Side-chain replacements in a minibinder against a Bradyrhizobium DUF6968 family protein

The site on this Bradyrhizobium DUF6968 family protein posed a mixed chemical problem. A largely nonpolar helical face lay among strands and loops rich in arginine and lysine, so a binder had to cover greasy surface while accommodating charges and exposed backbone. The starting design was a helical minibinder of 72 residues. All structures and binding effects described here were predicted computationally, and none was measured.

Target sequence: MLWNERALIEYEFNYGRQQRKAVARLGFPERDNAFEDEWVCSFQIEGLKDGRVRRARGADGLQALTIASMAVRGLLDRLKMIRVENEPYEVVFPRYLPFCFGVEFHRQLCQMVDECVTRKKRQISRRRSRRN

Starting binder sequence: MIEYLVQYYFSIPDEEYEKYLKKVDSGTATDDEIDDFAAYLFDDDVIRKKFRENGLSDEDFKIFGRYFLGED

Folding the sequences together gives this model.
């Protein structure tokens, strides 16, 4: 069974001056056959020099999938010379506010985002009112 | 949170990444240099060095390597 027949997401993009083709793939999370308490989610960026299939692990399928998605996004963010013909990769592989510095810091970040969104909504409402 | 070491890894300042960005921004990066930098991002010795310099143990690196680098 081919890897690409089992992918949850396949995302084609071009990179570099010659527009070399690459594919970012994210697999379905699966239980590890050797360890029933672990979940695995495969990912890769095929078409780069180091395009190996890699594996994220988690305590459940959602965690494994989330970590795999974070890894793909982190790699794509760092390549910088990505060109796409369709949906931006940022929409396909979302960026998560970090948990790696603890839950309390994560909550602070969430509040800052909420405040920023509130300010943006007020700005939009004032502009619409003034146009009339 | 050891399961989110991927977020930590991408937060570490990186002088080689800054050199790479300069080439990209100036338009002088070749396609081979882009591929070399992609391989650099996955290089075990690079990741181990960054972890060690930032106070993470060799055991943390083994966990990261198993779960993120595809060492199976």
């Amino acid at each position: 069974m081919l890897w690409n027949e089992r992918a949850l997401i396949e995302y084609e993009f071009n990179y570099g001056r010659q527009q070399r083709k690459a594919v970012a793939r994210l697999g379905f999370p699966e239980r590890d056959n050797a360890f029933e308490d672990e979940w695995v989610c495969s990912f890769q960026i095929e078409g780069l020099k180091d395009g190996r299939v890699r594996r994220a692990r988690g305590a459940d399928g959602l965690q494994a999938l989330t970590i795999a998605s974070m890894a793909v996004r982190g790699l794509l963010d760092r390549l910088k010379m990505i060109r796409v013909e369709n949906e931006p990769y940022e929409v396909v592989f979302p960026r998560y506010l970090p948990f790696c510095f603890g839950v309390e810091f994560h909550r602070q970040l969430c509040q800052m985002v909420d405040e920023c969104v509130t300010r943006k909504k007020r700005q939009i409402s004032r502009r619409r009112s003034r146009r009339n | 949170m050891i399961e989110y070491l991927v977020q930590y890894y991408f937060s570490i300042p990186d002088e080689e990444y800054e050199k790479y960005l300069k080439k990209v921004d100036s338009g002088t990066a070749t396609d081979d240099e882009i591929d070399d930098f992609a391989a650099y991002l996955f290089d075990d010795d690079v990741i181990r060095k960054k972890f060690r310099e930032n106070g993470l143990s060799d055991e943390d690196f083994k966990i990261f390597g198993r779960y993120f680098l595809g060492e199976d």

Each step made one or more replacements in the template, meaning the best design up to that point, and was compared with it.

Step 1. For T28D, predicted binding was weakened relative to the template. Binder loop residue 28 only grazed target Arg17, whether as threonine or aspartate, so the added charge found no salt bridge. Nonpolar contacts with target Leu75, Leu79 and Met81 were lost elsewhere, which may have accounted for the decline.

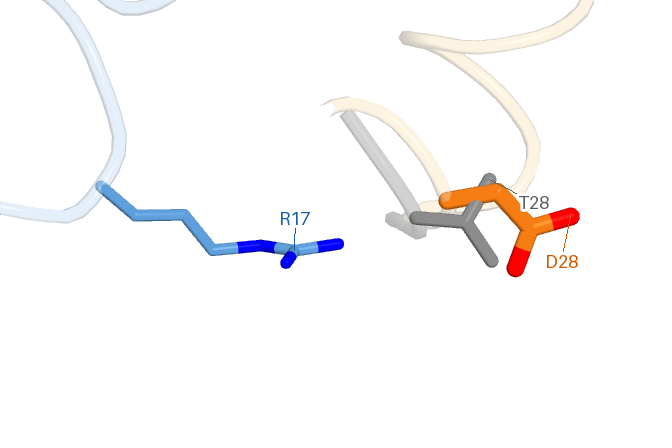
T28D beside target Arg17, with the old side chain in gray, the new one in orange and target residues in blue. Dashes in these pictures mark polar contacts in a single prediction; the text follows the consensus of the predictions, so the two can differ.

Step 2. Q7H lowered the predicted affinity. In the binder's first helix, Gln7 had hydrogen-bonded to the backbone of target Phe99 and Cys100. Histidine still lay against target Met70 and Pro98 but lost those bonds, suggesting that its rigid ring could not reach where the flexible amide had. The replacement was discarded.

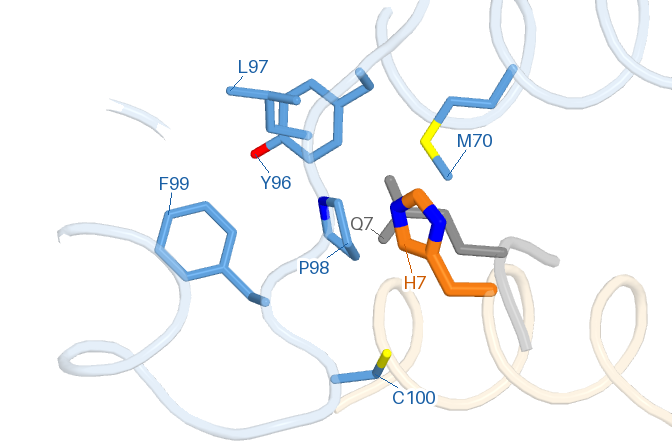
Q7H with target Met70, Pro98, Phe99 and Cys100.

Step 3. Under Y20H+D32N, the modelled affinity moved downward. Binder Tyr20, in the second helix, had bonded to the backbone of target Leu79, and binder Asp32, in the third, had formed a salt bridge with target Arg20. The variant could not be placed reliably on the target, so its contacts offered no explanation.

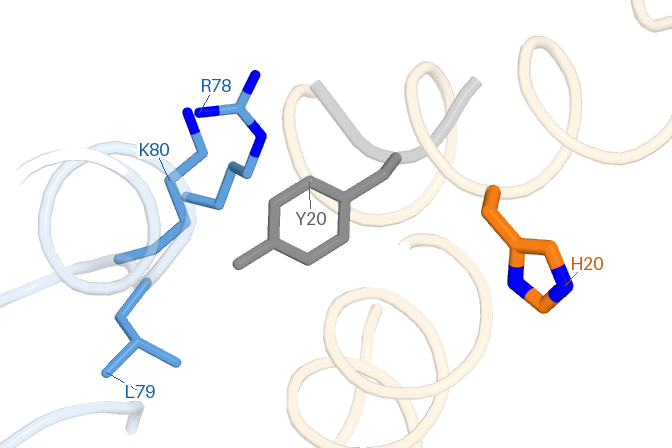
Y20H near target Arg78, Leu79 and Lys80.

Step 4. With A29V, predicted binding improved greatly, and this design became the template. Binder Ala29 had merely brushed target Arg17 and Met81, whereas Val29 hydrogen-bonded to Arg17 through its own backbone. Binder Ile34 also gained contact with target Leu79. Because valine's side chain cannot form such a bond, it probably acted indirectly, by settling the binder loop.

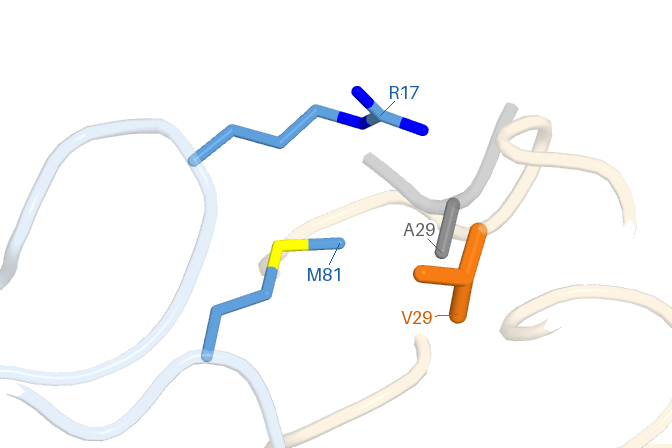
A29V with target Arg17 and Met81.

Step 5. Y8L reduced the computed affinity. Tyr8, in the binder's first helix, had rested against target Cys100 and Phe101, while leucine scarcely reached Cys100. The smaller side chain apparently could not cover this loop as the aromatic ring had.

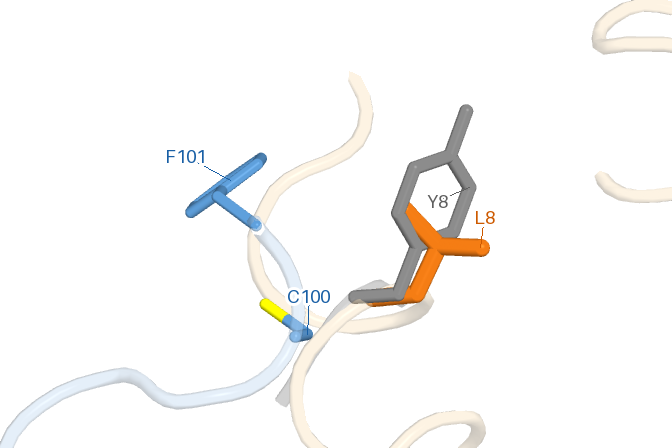
Y8L with target Cys100 and Phe101.

Step 6. Under V24R+V29I+R66Q, the predicted affinity fell steeply. Binder Arg24 placed a positive charge beside target Lys80, where valine had made a neutral contact, and binder Ile29 lost the backbone bond to target Arg17. In the binder's fifth helix, Gln66 relieved a like-charge approach to target Arg57 but gave up the salt bridge with target Glu38. Any of these could have contributed.

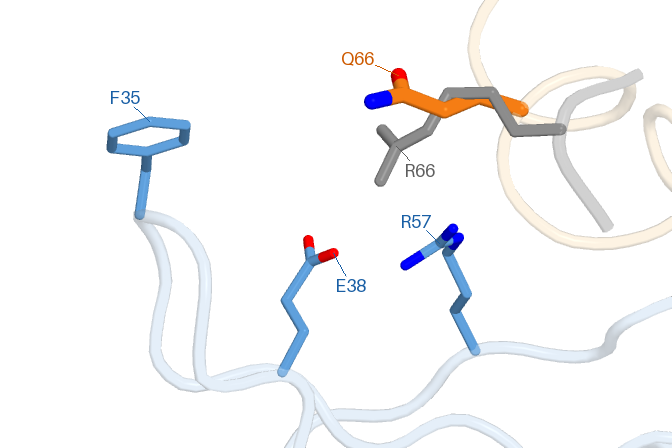
R66Q with target Phe35, Glu38 and Arg57.

Step 7. For F10H+Y17I, modelled binding was greatly weakened. Binder Phe10 had lain against Gly74 and Arg78 of the target helix, and binder Tyr17 against Arg78. Neither new residue kept a lasting contact. Broad side chains plausibly suited the surface left open by glycine and the long arginine stem, although the replacements were not separated.

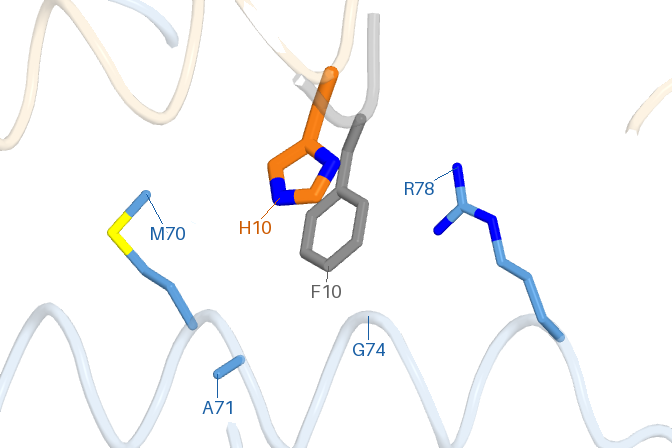
F10H with target Met70, Ala71, Gly74 and Arg78.

Step 8. Q7Y+R66D lowered the expected affinity sharply. Binder Tyr7 retained the glutamine's nonpolar contacts but bonded to the backbone of target Tyr96 instead of Phe99. Binder Asp66 lost the salt bridge to target Glu38 and formed none with nearby Arg55 or Arg57. The charge reversal was thus a plausible, though unisolated, cause.

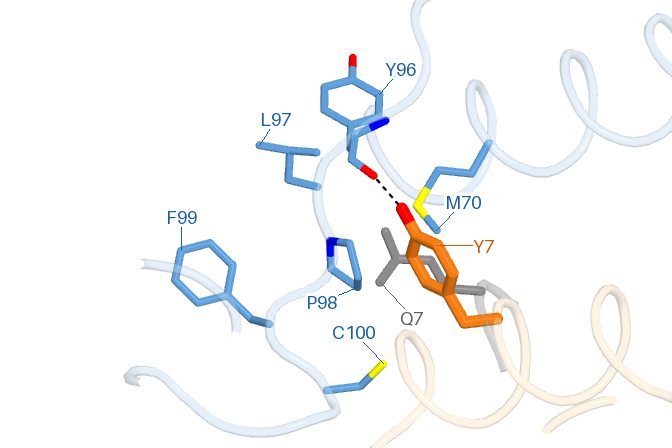
Q7Y with target Met70, Tyr96, Pro98, Phe99 and Cys100.

Step 9. Under Y4D+F37M+F68V, the predicted affinity moved upward, and all three replacements were carried forward. Binder Asp4 kept the tyrosine's contacts with target Phe99 and Cys100 and added hydrogen bonds to their backbone, as a carboxylate can with exposed amide groups. Binder Met37 gave up the phenylalanine's contact with target Arg78, and binder Val68 only skimmed target Phe43 and Ala71, against which the ring had rested. This step alone could not apportion the gain.

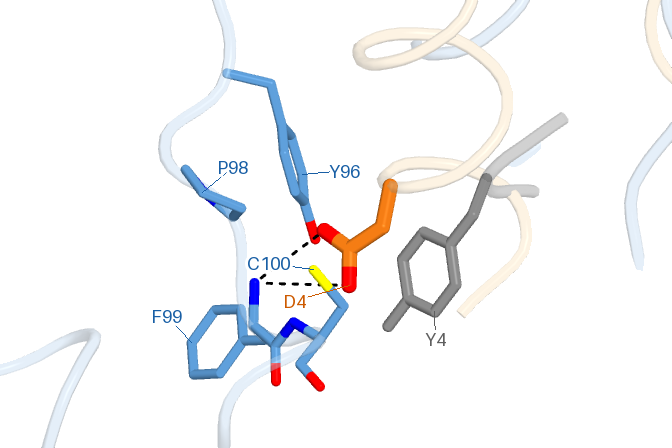
Y4D with target Tyr96, Pro98, Phe99 and Cys100.

Step 10. With D4Y+K50Q+G70D, computed binding was much weaker. Restoring binder Tyr4 removed the bonds to the backbone of target Phe99 and Cys100, while binder position 50 stayed clear of the target. Binder Asp70 gained salt bridges with target Arg55 and Arg57 but lost the glycine's main-chain pairing with Arg55. The new ion pairs apparently did not repay the lost backbone bonds.

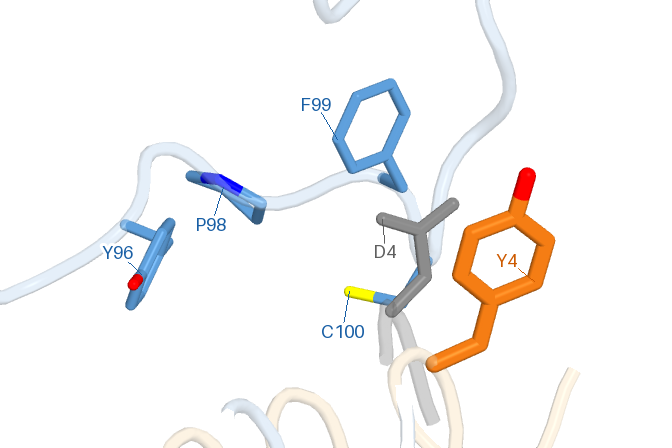
D4Y with target Tyr96, Pro98, Phe99 and Cys100.

Step 11. V6R+D35E+A39V cut the predicted affinity substantially. Binder Arg6 still met target Met70, but brought charge to a nonpolar patch. In the binder's third helix, Glu35 preserved the aspartate's links to target Tyr15 and Arg20 yet lost its bond to the backbone of target Lys49. Binder Val39 pressed against that lysine, whereas alanine had only grazed target Asp50. These modest changes did not clearly explain so large a loss.

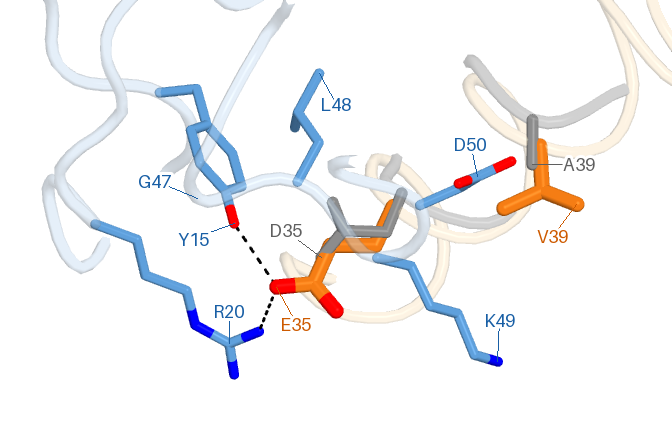
D35E+A39V with target Tyr15, Arg20, Lys49 and Asp50.

Step 12. Under F10M, the modelled affinity hardly moved, and the template was retained. Binder Met10 lost the ring's contact with target Ala71 but still covered Gly74, and its backbone bonded to target Arg78. A sizeable nonpolar side chain therefore seemed sufficient here, even without aromaticity.

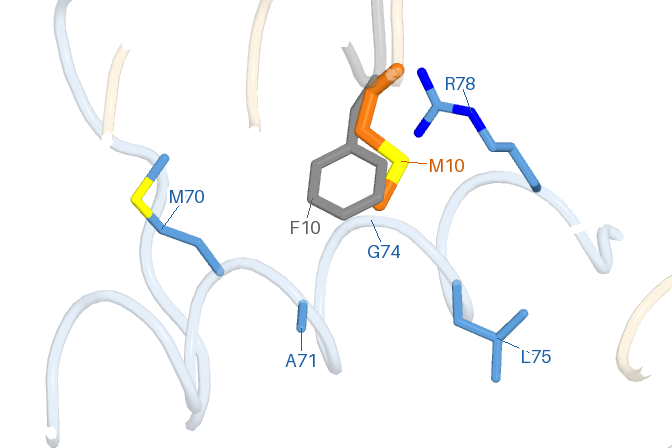
F10M with target Ala71, Gly74 and Arg78.

Step 13. For V68F, predicted binding was weakened. Binder Phe68 sat firmly against target Ala71, which valine had only skimmed, but binder Asp31 lost its salt bridge with target Arg20. The bulkier ring may have shifted the binder's seating. This isolated reversal supported valine as a contributor in step 9.

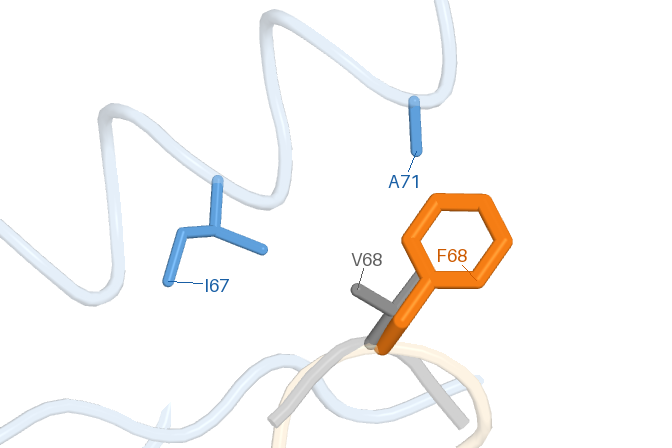
V68F with target Ile67 and Ala71.

Step 14. V6I+F10G+F42M lowered the computed affinity severely. Binder Ile6 added target Ile67 to the existing Met70 contact. However, binder Gly10 abandoned target Ala71 and Gly74, and binder Met42, in the third helix, kept target Arg54 and Leu75 but lost Ala71. Uncovering the target helix was a likely cause, and glycine may also have destabilized the binder's own helix.

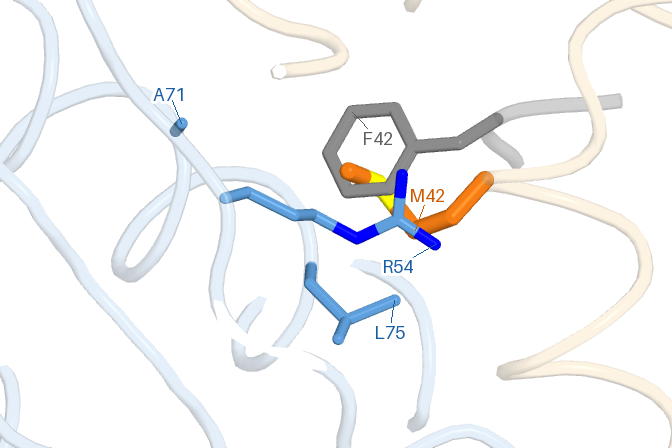
F42M with target Arg54, Ala71 and Leu75.

Step 15. Under Q7R+Y20D+M37R, the predicted affinity dropped a long way. Binder Arg7 touched target Met70 and Tyr96 but lacked the bond that glutamine now made to the Tyr96 backbone. Binder Asp20 lost the tyrosine's contacts with target Arg78 and Lys80 despite its complementary charge, and binder position 37 remained unengaged. The lost backbone bonds may have mattered, but no replacement was isolated.

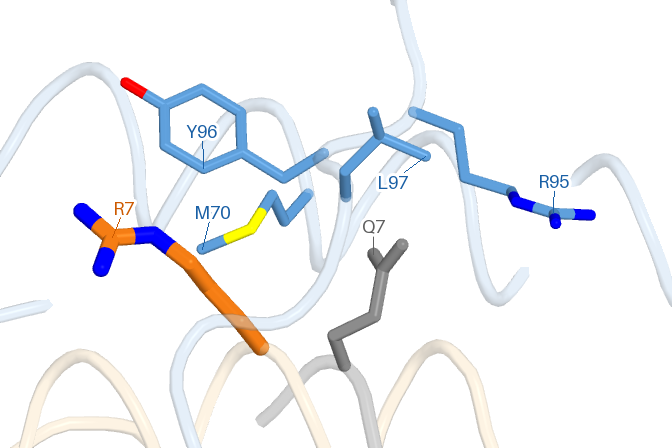
Q7R with target Met70, Arg95 and Tyr96.

Step 16. With E3K, expected binding was essentially unchanged, so the template stood. Near the binder's N-terminus, Glu3 had hydrogen-bonded to target Gln63 and touched Met70 and Tyr96. Lysine lay against target Thr66 and Met70 instead. Both residues have aliphatic stems, which perhaps mattered more here than charge.

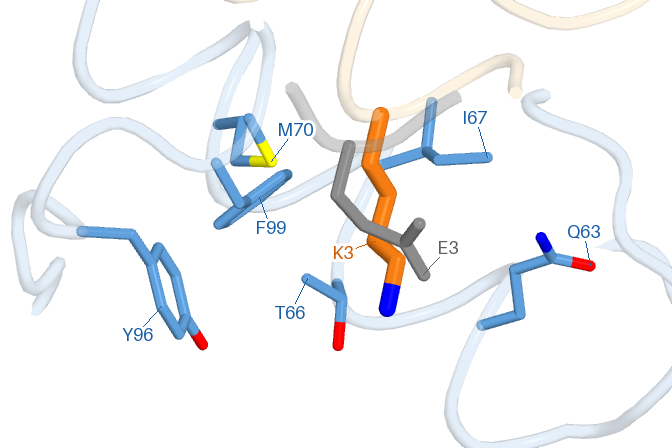
E3K with target Gln63, Thr66, Met70 and Tyr96.

Step 17. T28E+Y67H raised the predicted affinity, and both replacements were kept. Binder Glu28, like threonine, only brushed target Arg17. Binder His67 lost the tyrosine's contact with target Gly58 but preserved the main-chain pairing with Arg57 and added a bond to that residue's backbone. Binder Asp4 also gained a hydrogen bond to target Tyr96. The contacts pointed toward histidine, although neither replacement was tested alone.

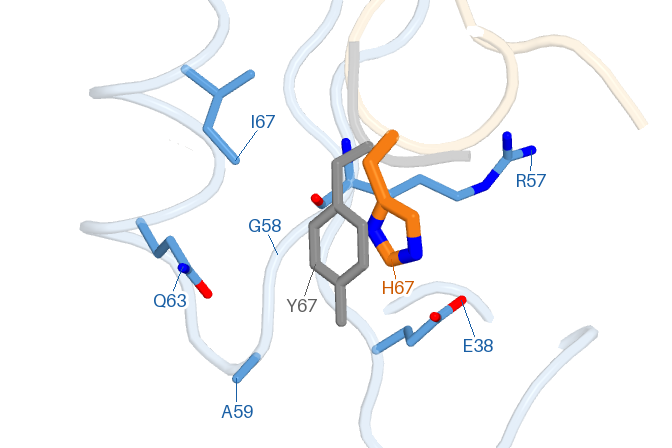
Y67H with target Glu38, Arg57 and Gly58.

The design from step 17 was the best overall. It carried Y4D+T28E+A29V+F37M+Y67H+F68V, had a confidently modelled interface, and was predicted to bind far better than the starting design.

Final binder sequence: MIEDLVQYYFSIPDEEYEKYLKKVDSGEVTDDEIDDMAAYLFDDDVIRKKFRENGLSDEDFKIFGRHVLGED

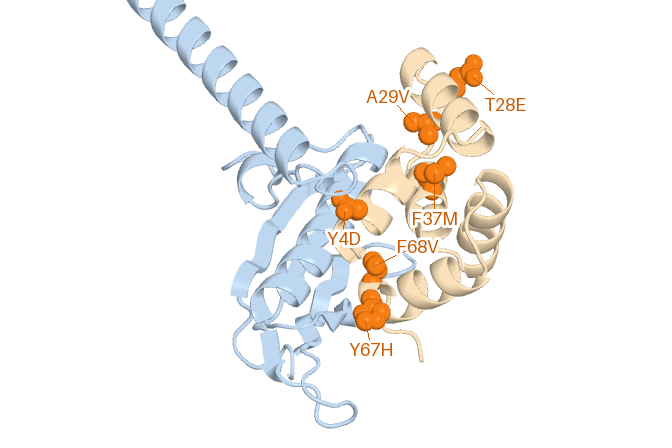
The final complex, with the target in pale blue, the binder in pale orange and side chains that differ from the start as orange spheres.

Overall, the predictions favored nonpolar cover of the target helix from Ile67 to Leu79, bordered by hydrogen bonds to the target backbone. The cover came from binder Val6, phenylalanine or methionine at position 10, Leu41 and Phe42, with compact valine preferred to phenylalanine at position 68. Binder Tyr17 and Tyr20 engaged target Arg78 and Leu79. At the target loop spanning Tyr96 to Cys100, the favored binder residues were Asp4 and Gln7, and tyrosine outperformed leucine at position 8. Binder His67 and Gly70 paired with the target strand at Arg57 and Arg55.

Charge was favored where it had a defined partner: binder Asp31, Asp32 and Asp35 at target Arg20, binder Asp36 at target Lys49, and binder Arg66 at target Glu38. Valine was strongly favored at binder position 29, although it had no direct contact in the final model, while position 3 tolerated either charge. The predictions argued against trading backbone hydrogen bonds for bulk or ion pairs, placing small or polar residues at binder position 10, and adding acids merely because the target was basic nearby, though much of that evidence came from combined replacements.